Interviewer: How does a small helical binder grip a surface that mixes greasy side chains, exposed backbone and charge? The target is the molybdopterin synthase sulfur carrier subunit from Actinomycetota.

Target sequence: MTHGPTVAETPRTDPVPTVGTVTVRYFAAAAEAAGCDTESLPGGTAADLVAEMTRRHGAALAEVLTRCSLLAAGTRVEGDDEVPDGGTLDVLPPFAGG

Starting binder: SNFFLSEKEKKFKLEIIEYLLSHYRRYLEKLGVKEKDKEEMVKEEGEQLFKERSIKELVEITRELQEDDGEEAYKKFKKRAEEVLQ

Folding the sequences together gives this model.
């Protein structure tokens, strides 16, 4: 009667991982399509970030993104390439349009 | 599109493109783009410009540059384009 129930413990798991942020900088036509020059997105792969940009800003930005280069800390990234939390992603349309 | 170019037109078109790419390269350097990616991006941009842009369009792009020599280059290329395309 004095002790609480004894239960086999499953330790509490760690908190849900903190969603980090990536600072996105939109250039030229990408900024026009996004309606902003910069914003914060959750970290992830380049594909994850493109999906989130598309979700937030719609088809206009999605169309422009098909022609953009994505740069993380000066390295071109695409597809499953990781973009580290706390970093930047530059969204750079073709230099001369197209 | 102007895919039937004389040799003189082709040479001139490449000259304008090389000018534009010199500025693009410096822009990428200022952004901190790594050397390997920079060279690939410059090469791809040059191929795309040649494939998809006419001489007249390339001349107008030189005017849009926000570089010290942009207006001078524009005037020079525009005059030469009128001569080459006759």

Designer: It must cover the nonpolar groups while giving buried polar atoms partners. All structures and binding effects here are computed, with nothing measured experimentally.

Interviewer: The first variant combines K34→H and L49→M. The binder's loop residue K34 makes a backbone hydrogen bond with target G74, and L49 in helix 2 grazes target A96.

Designer: The pair is predicted to be neutral, so the starting design remains the current lead. H34 keeps that bond, packs against G74 and hydrogen-bonds to target T75, while M49 reaches target F95 and A96. Binder Y27 loses target L92, perhaps offsetting these gains.

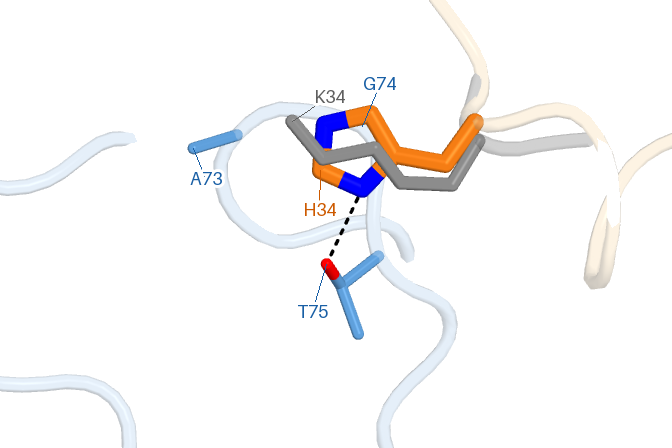
K34→H beside target A73, G74 and T75, with the old side chain gray, the new one orange and target residues blue. In every panel, a dashed line is a polar contact in that particular model; some don't hold up in repeat predictions, and the text doesn't count them.

Interviewer: What about Y27→V, R53→Y and I61→F? Y27 in helix 1 rests on target L92, loop residue R53 hydrogen-bonds to target A96's backbone, and I61 in helix 3 packs against A96.

Designer: They are predicted to weaken binding. The binder sits differently, and none of the three holds a steady contact. Valine may be too short to reach L92.

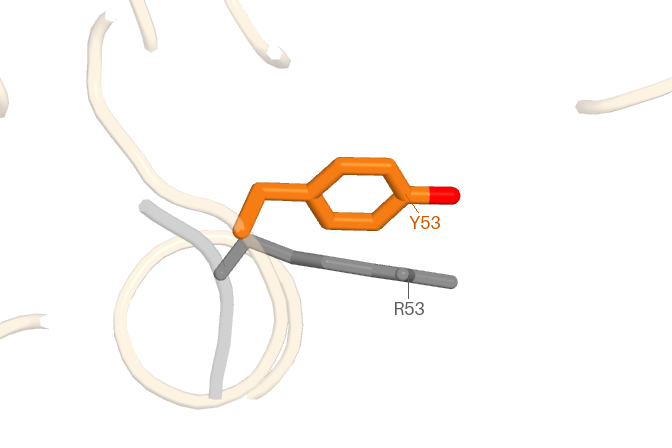
R53→Y, with no target residue near enough to draw.

Interviewer: And Y24→R with D37→V? Y24 in helix 1 lies against target F95. D37 in helix 2 touches target T75 and R76, hydrogen-bonding to R76's backbone.

Designer: This variant is predicted to strengthen binding and becomes the current lead. R24 retains F95 and adds a hydrogen bond to target P93's backbone, while V37 keeps only T75. Binder Y27 gains target F27, and I61 gains F95, though two contacts elsewhere disappear. Arginine plausibly suits this spot because its stem can lie along a ring while its tip reaches a carbonyl, but either mutation could be responsible.

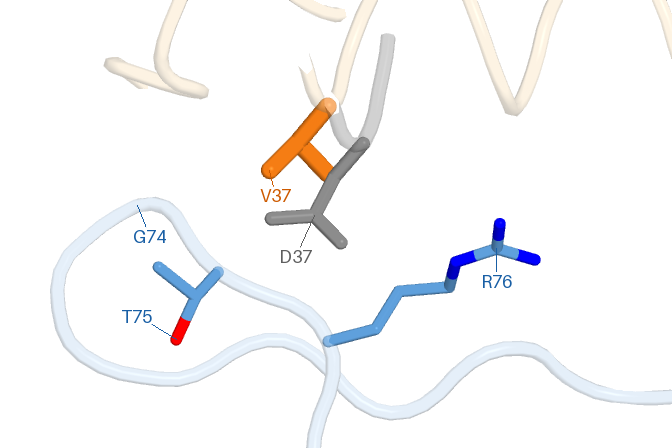
D37→V near target G74, T75 and R76.

Interviewer: From that lead, take R24→G and R53→L. R24 holds target P93 and F95, while R53 now only brushes the target's tail, F95 through G98.

Designer: Binding is predicted to weaken sharply, and no reliable pose emerges. Glycine removes the side chain behind both contacts and may loosen helix 1.

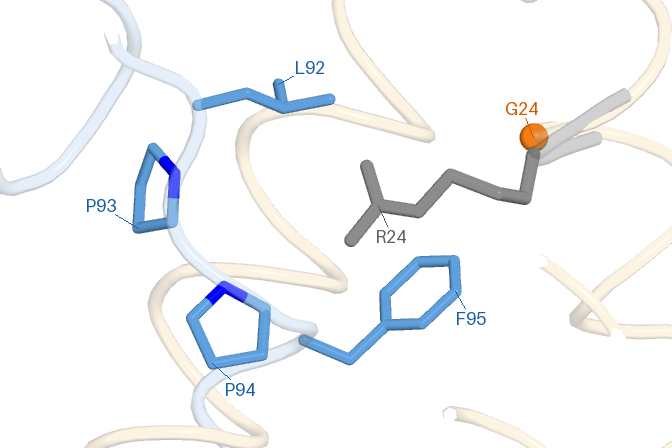
R24→G beside target L92, P93, P94 and F95.

Interviewer: Suppose R24→F comes with Y27→F and E44→D. Besides R24's contacts, Y27 covers target F27 and L92, and E44 in helix 2 forms a salt bridge with target R76.

Designer: That is predicted to be strongly deleterious. Both new rings keep the packing, but F24 cannot hydrogen-bond to P93, and the shorter D44 scarcely reaches R76. Binder residues 33, 34 and 37 also lose packing. Nonpolar contact around the rings apparently cannot compensate.

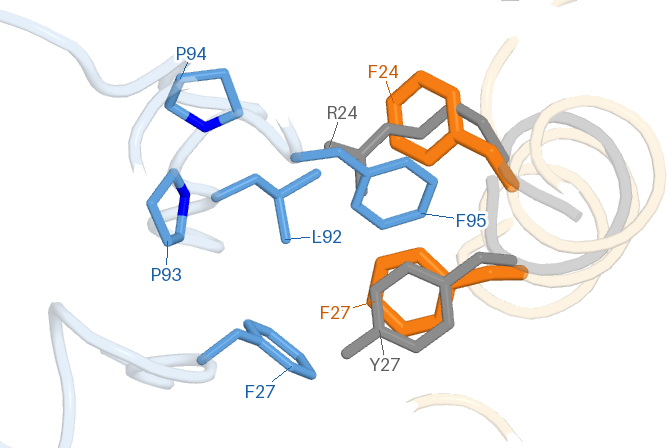
R24→F and Y27→F with target F27, L92, P93 and F95.

Interviewer: How do G32→Y, V33→K and M41→W fare? In the binder's loop, G32 skims target G74 and V33 touches target L71. M41 in helix 2 lies against L71 and target R76.

Designer: They are predicted to weaken binding greatly, leaving the placement uncertain. Charge and bulk beside L71 may fit poorly, and the turn may need glycine's flexibility.

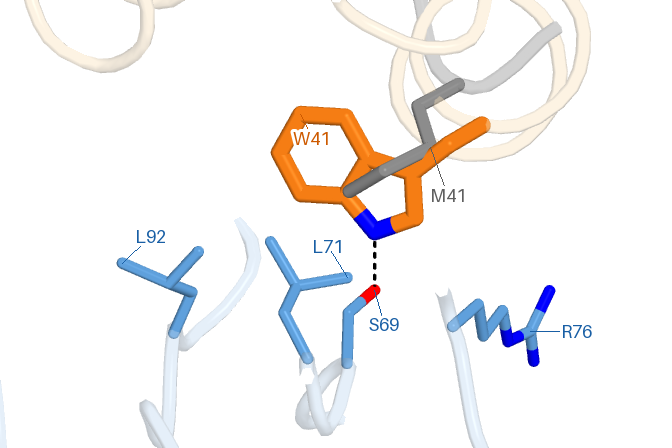
M41→W among target S69, L71, R76 and L92.

Interviewer: Consider L31→W, K34→S and M41→E. L31 in helix 1 contacts target F27, K34 lies along target G74 and T75, and M41 covers target L71 and R76.

Designer: The prediction is strongly deleterious, without a dependable pose. Glutamate might seem a partner for R76, but it would also put charge against L71. Tryptophan could add crowding.

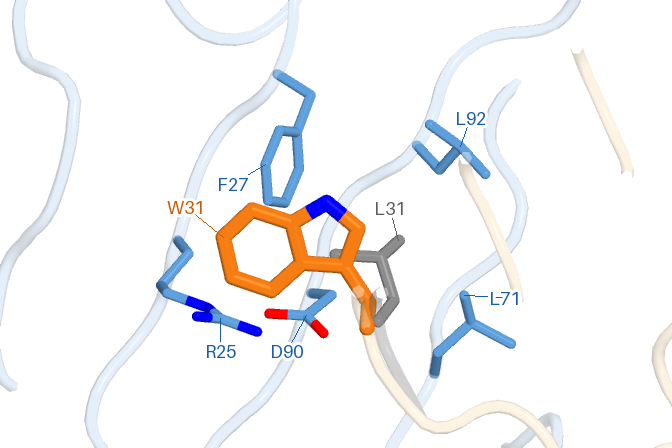
L31→W near target R25, F27, L71, D90 and L92.

Interviewer: What happens with E45→K and E64→K? E45 in helix 2 packs against target P94 and F95 and hydrogen-bonds to F95's backbone. E64 in helix 3 grazes target A96 and G97.

Designer: Much weaker binding is predicted. Both lysines make only glancing contact, the pose shifts, and binder R24 switches its bond from target P93 to P94. Binder K34 loses its bond to target G74. Lysine cannot accept a backbone amide's hydrogen as glutamate can, which may explain the slippage.

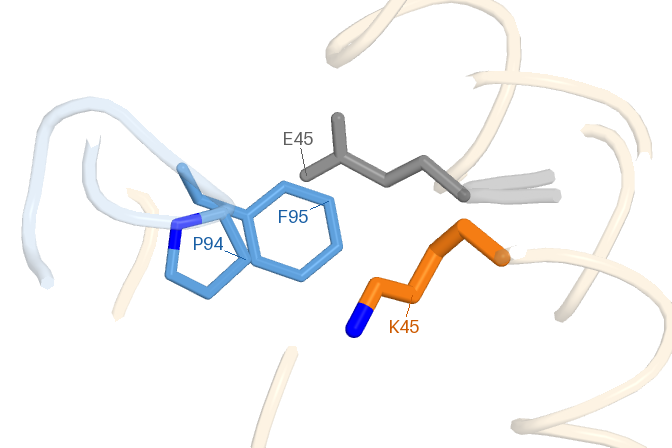
E45→K beside target P94 and F95.

Interviewer: Within helix 2, take V37→W, E40→S and M41→I. V37 touches target T75, E40 forms a salt bridge with target R76, and M41 spans target L71 and R76.

Designer: These are predicted to be deleterious. W37 contacts both T75 and R76, but S40 loses the salt bridge and I41 hardly meets the target. The added ring probably cannot repay the lost charge and reach.

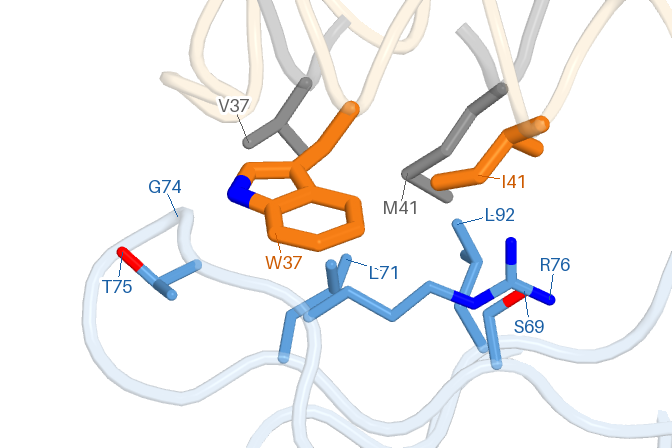
V37→W and M41→I near target L71, T75 and R76.

Interviewer: And E45→K alongside L28→F and R53→M? E45 holds target P94 and F95, L28 in helix 1 skims target L71 and L92, and R53 brushes the tail.

Designer: Predicted binding weakens severely, and no pose is convincing. Both variants carrying K45 fare badly, consistent with a need for an acceptor there, though neither isolates it.

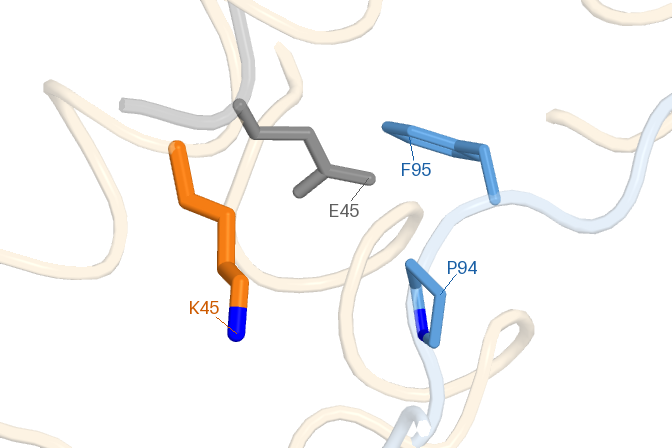
E45→K next to target P94 and F95.

Interviewer: What of M41→V, I61→T and E64→Y? M41 covers target L71 and R76, I61 contacts target F95 and G97, and E64 lightly touches the tail.

Designer: Together they are predicted to be highly deleterious, with no settled docking. Valine and threonine are smaller than the residues they replace, so nonpolar cover may thin at both ends of the site.

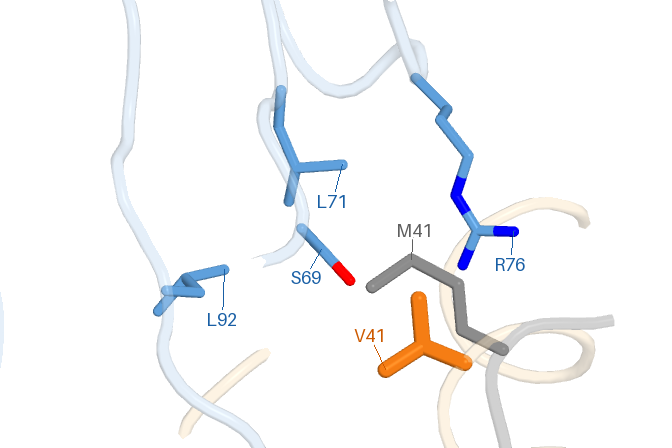
M41→V facing target S69, L71, R76 and L92.

Interviewer: Take R24→Q and V33→L. R24 engages target P93 and F95, and V33 sits against target L71.

Designer: They are predicted to weaken binding substantially, and the pose becomes doubtful. Glutamine can donate a hydrogen bond but may fall short of P93, while leucine may crowd the loop.

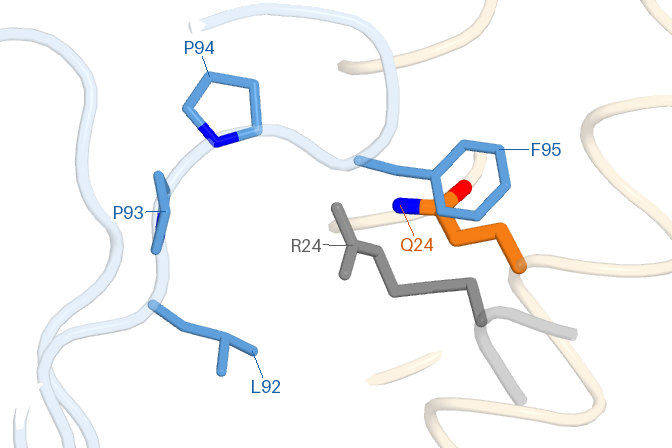
R24→Q alongside target L92, P93, P94 and F95.

Interviewer: Now R24→L and E44→M, where R24 bonds to target P93 and E44 pairs with target R76?

Designer: A large weakening is predicted, with no trustworthy arrangement. Neither nonpolar replacement can supply those polar interactions, which likely help position the helices.

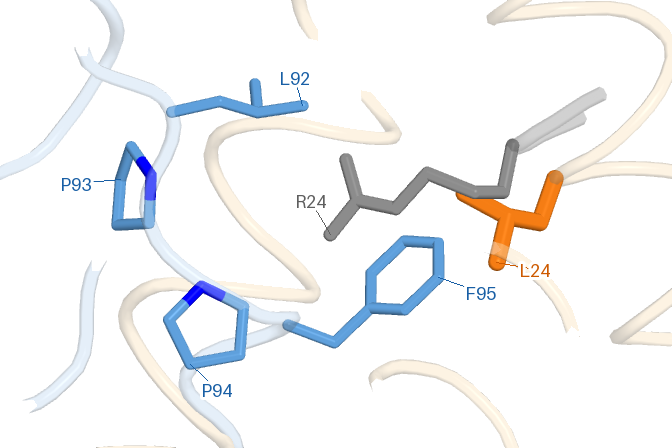
R24→L by target L92, P93, P94 and F95.

Interviewer: How about L20→Y, R24→Y and K34→R? L20 in helix 1 and R24 both touch target F95, and K34 bonds to target G74's backbone.

Designer: This combination is predicted to be very deleterious and yields no clear pose. The starting design accommodates Y24, but a second tyrosine could crowd F95. Arginine at 34 could in principle keep the backbone bond.

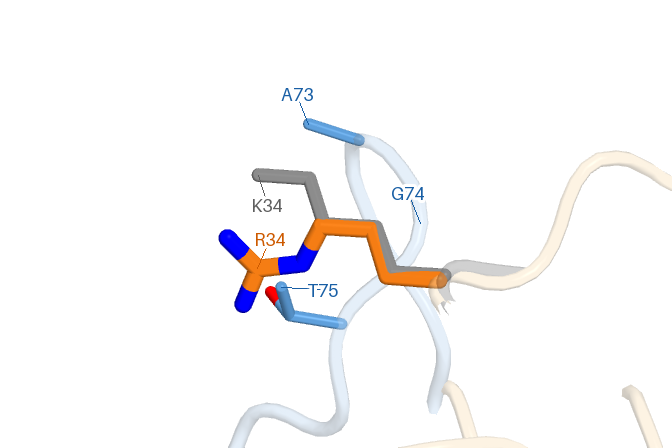
K34→R near target A73, G74 and T75.

Interviewer: And R24→Y with R53→N? R24 holds target P93 and F95, while R53 just skims the tail.

Designer: Again, binding is predicted to weaken considerably. Y24 keeps F95 without the P93 bond, and N53 grazes target A96. Some contacts appear elsewhere, but binder V37 loses target T75 and E40 loses its salt bridge. This suggests R24 helps seat the whole interface, though N53 may contribute.

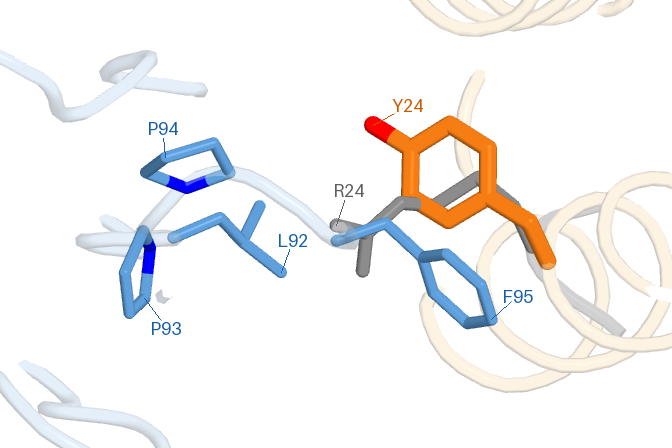
R24→Y against target L92, P93, P94 and F95.

Interviewer: Suppose those two mutations, R24→Y and R53→N, are joined by T62→Y. T62 in helix 3 has no stable target contact.

Designer: Relative to the current lead, that is predicted to be strongly deleterious too. The binder adopts another pose, with Y62 against target F27, L92 and F95, and Y24 and N53 disengaged. The new ring may compete for the patch that helix 1 occupied.

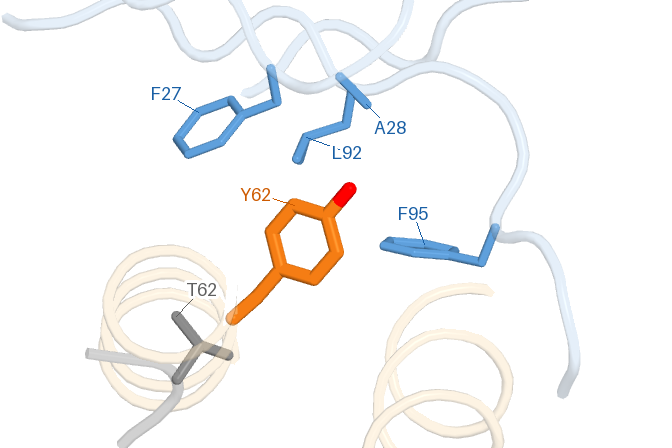
T62→Y with target F27, A28, L92 and F95.

Interviewer: What about Y27→M, K30→E and R53→S? Y27 covers target F27 and L92, K30 in helix 1 makes no lasting contact, and R53 brushes the tail.

Designer: They are predicted to be beneficial, making this the current lead. M27 keeps both partners, E30 still has no steady contact, and S53 grazes target A96. Binder L31 moves from target F27 to D90. Flexible methionine may fit more easily, but the contacts do not clearly explain the gain.

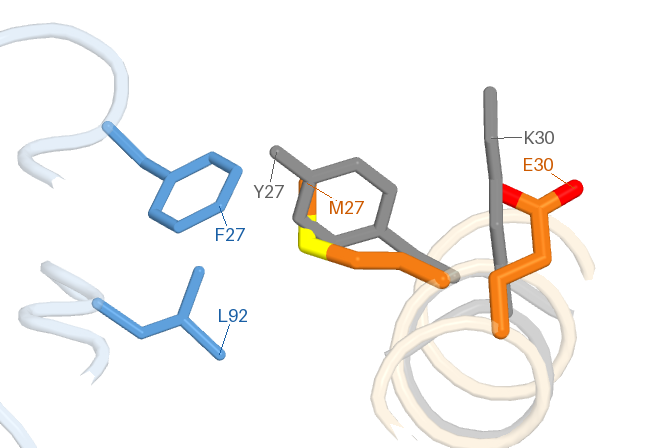
Y27→M and K30→E, shown with target F27 and L92.

Interviewer: Which design is best overall?

Designer: That one, carrying Y24→R, D37→V, Y27→M, K30→E and R53→S. It has a confidently modelled interface and is predicted to bind much more strongly than the start.

Final binder: SNFFLSEKEKKFKLEIIEYLLSHRRRMLEELGVKEKVKEEMVKEEGEQLFKESSIKELVEITRELQEDDGEEAYKKFKKRAEEVLQ

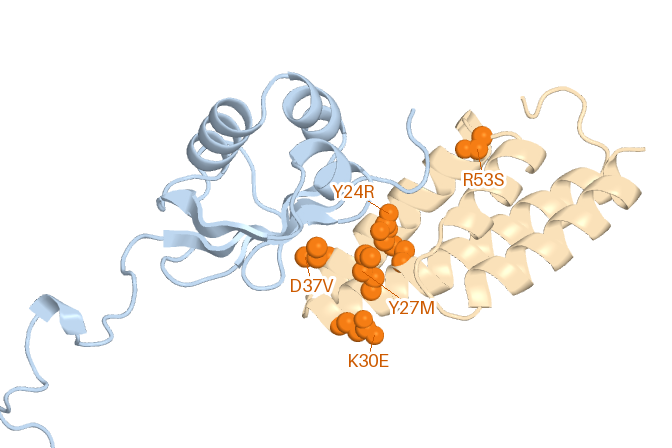
The whole final complex, with the target pale blue, the binder pale orange and changed side chains as orange spheres.

Interviewer: So what does this target want?

Designer: The predictions favor nonpolar cover for target F95 from binder L20, L49, I61 and L65, a long hydrophobic residue at 27 for target F27 and L92, and V33 and M41 over target L71, with V37 on target T75.

They also favor precise polar partners: binder R24 for target P93's backbone, E45 for F95's backbone, residue 34's backbone for G74, and E40 and E44 for R76. Since the mutations come in groups, individual roles remain inferences. The changes to avoid appear to be replacing R24, reversing E45's charge, shortening or neutralizing the acids facing R76, and putting charge, bulk or a branched side chain at 41.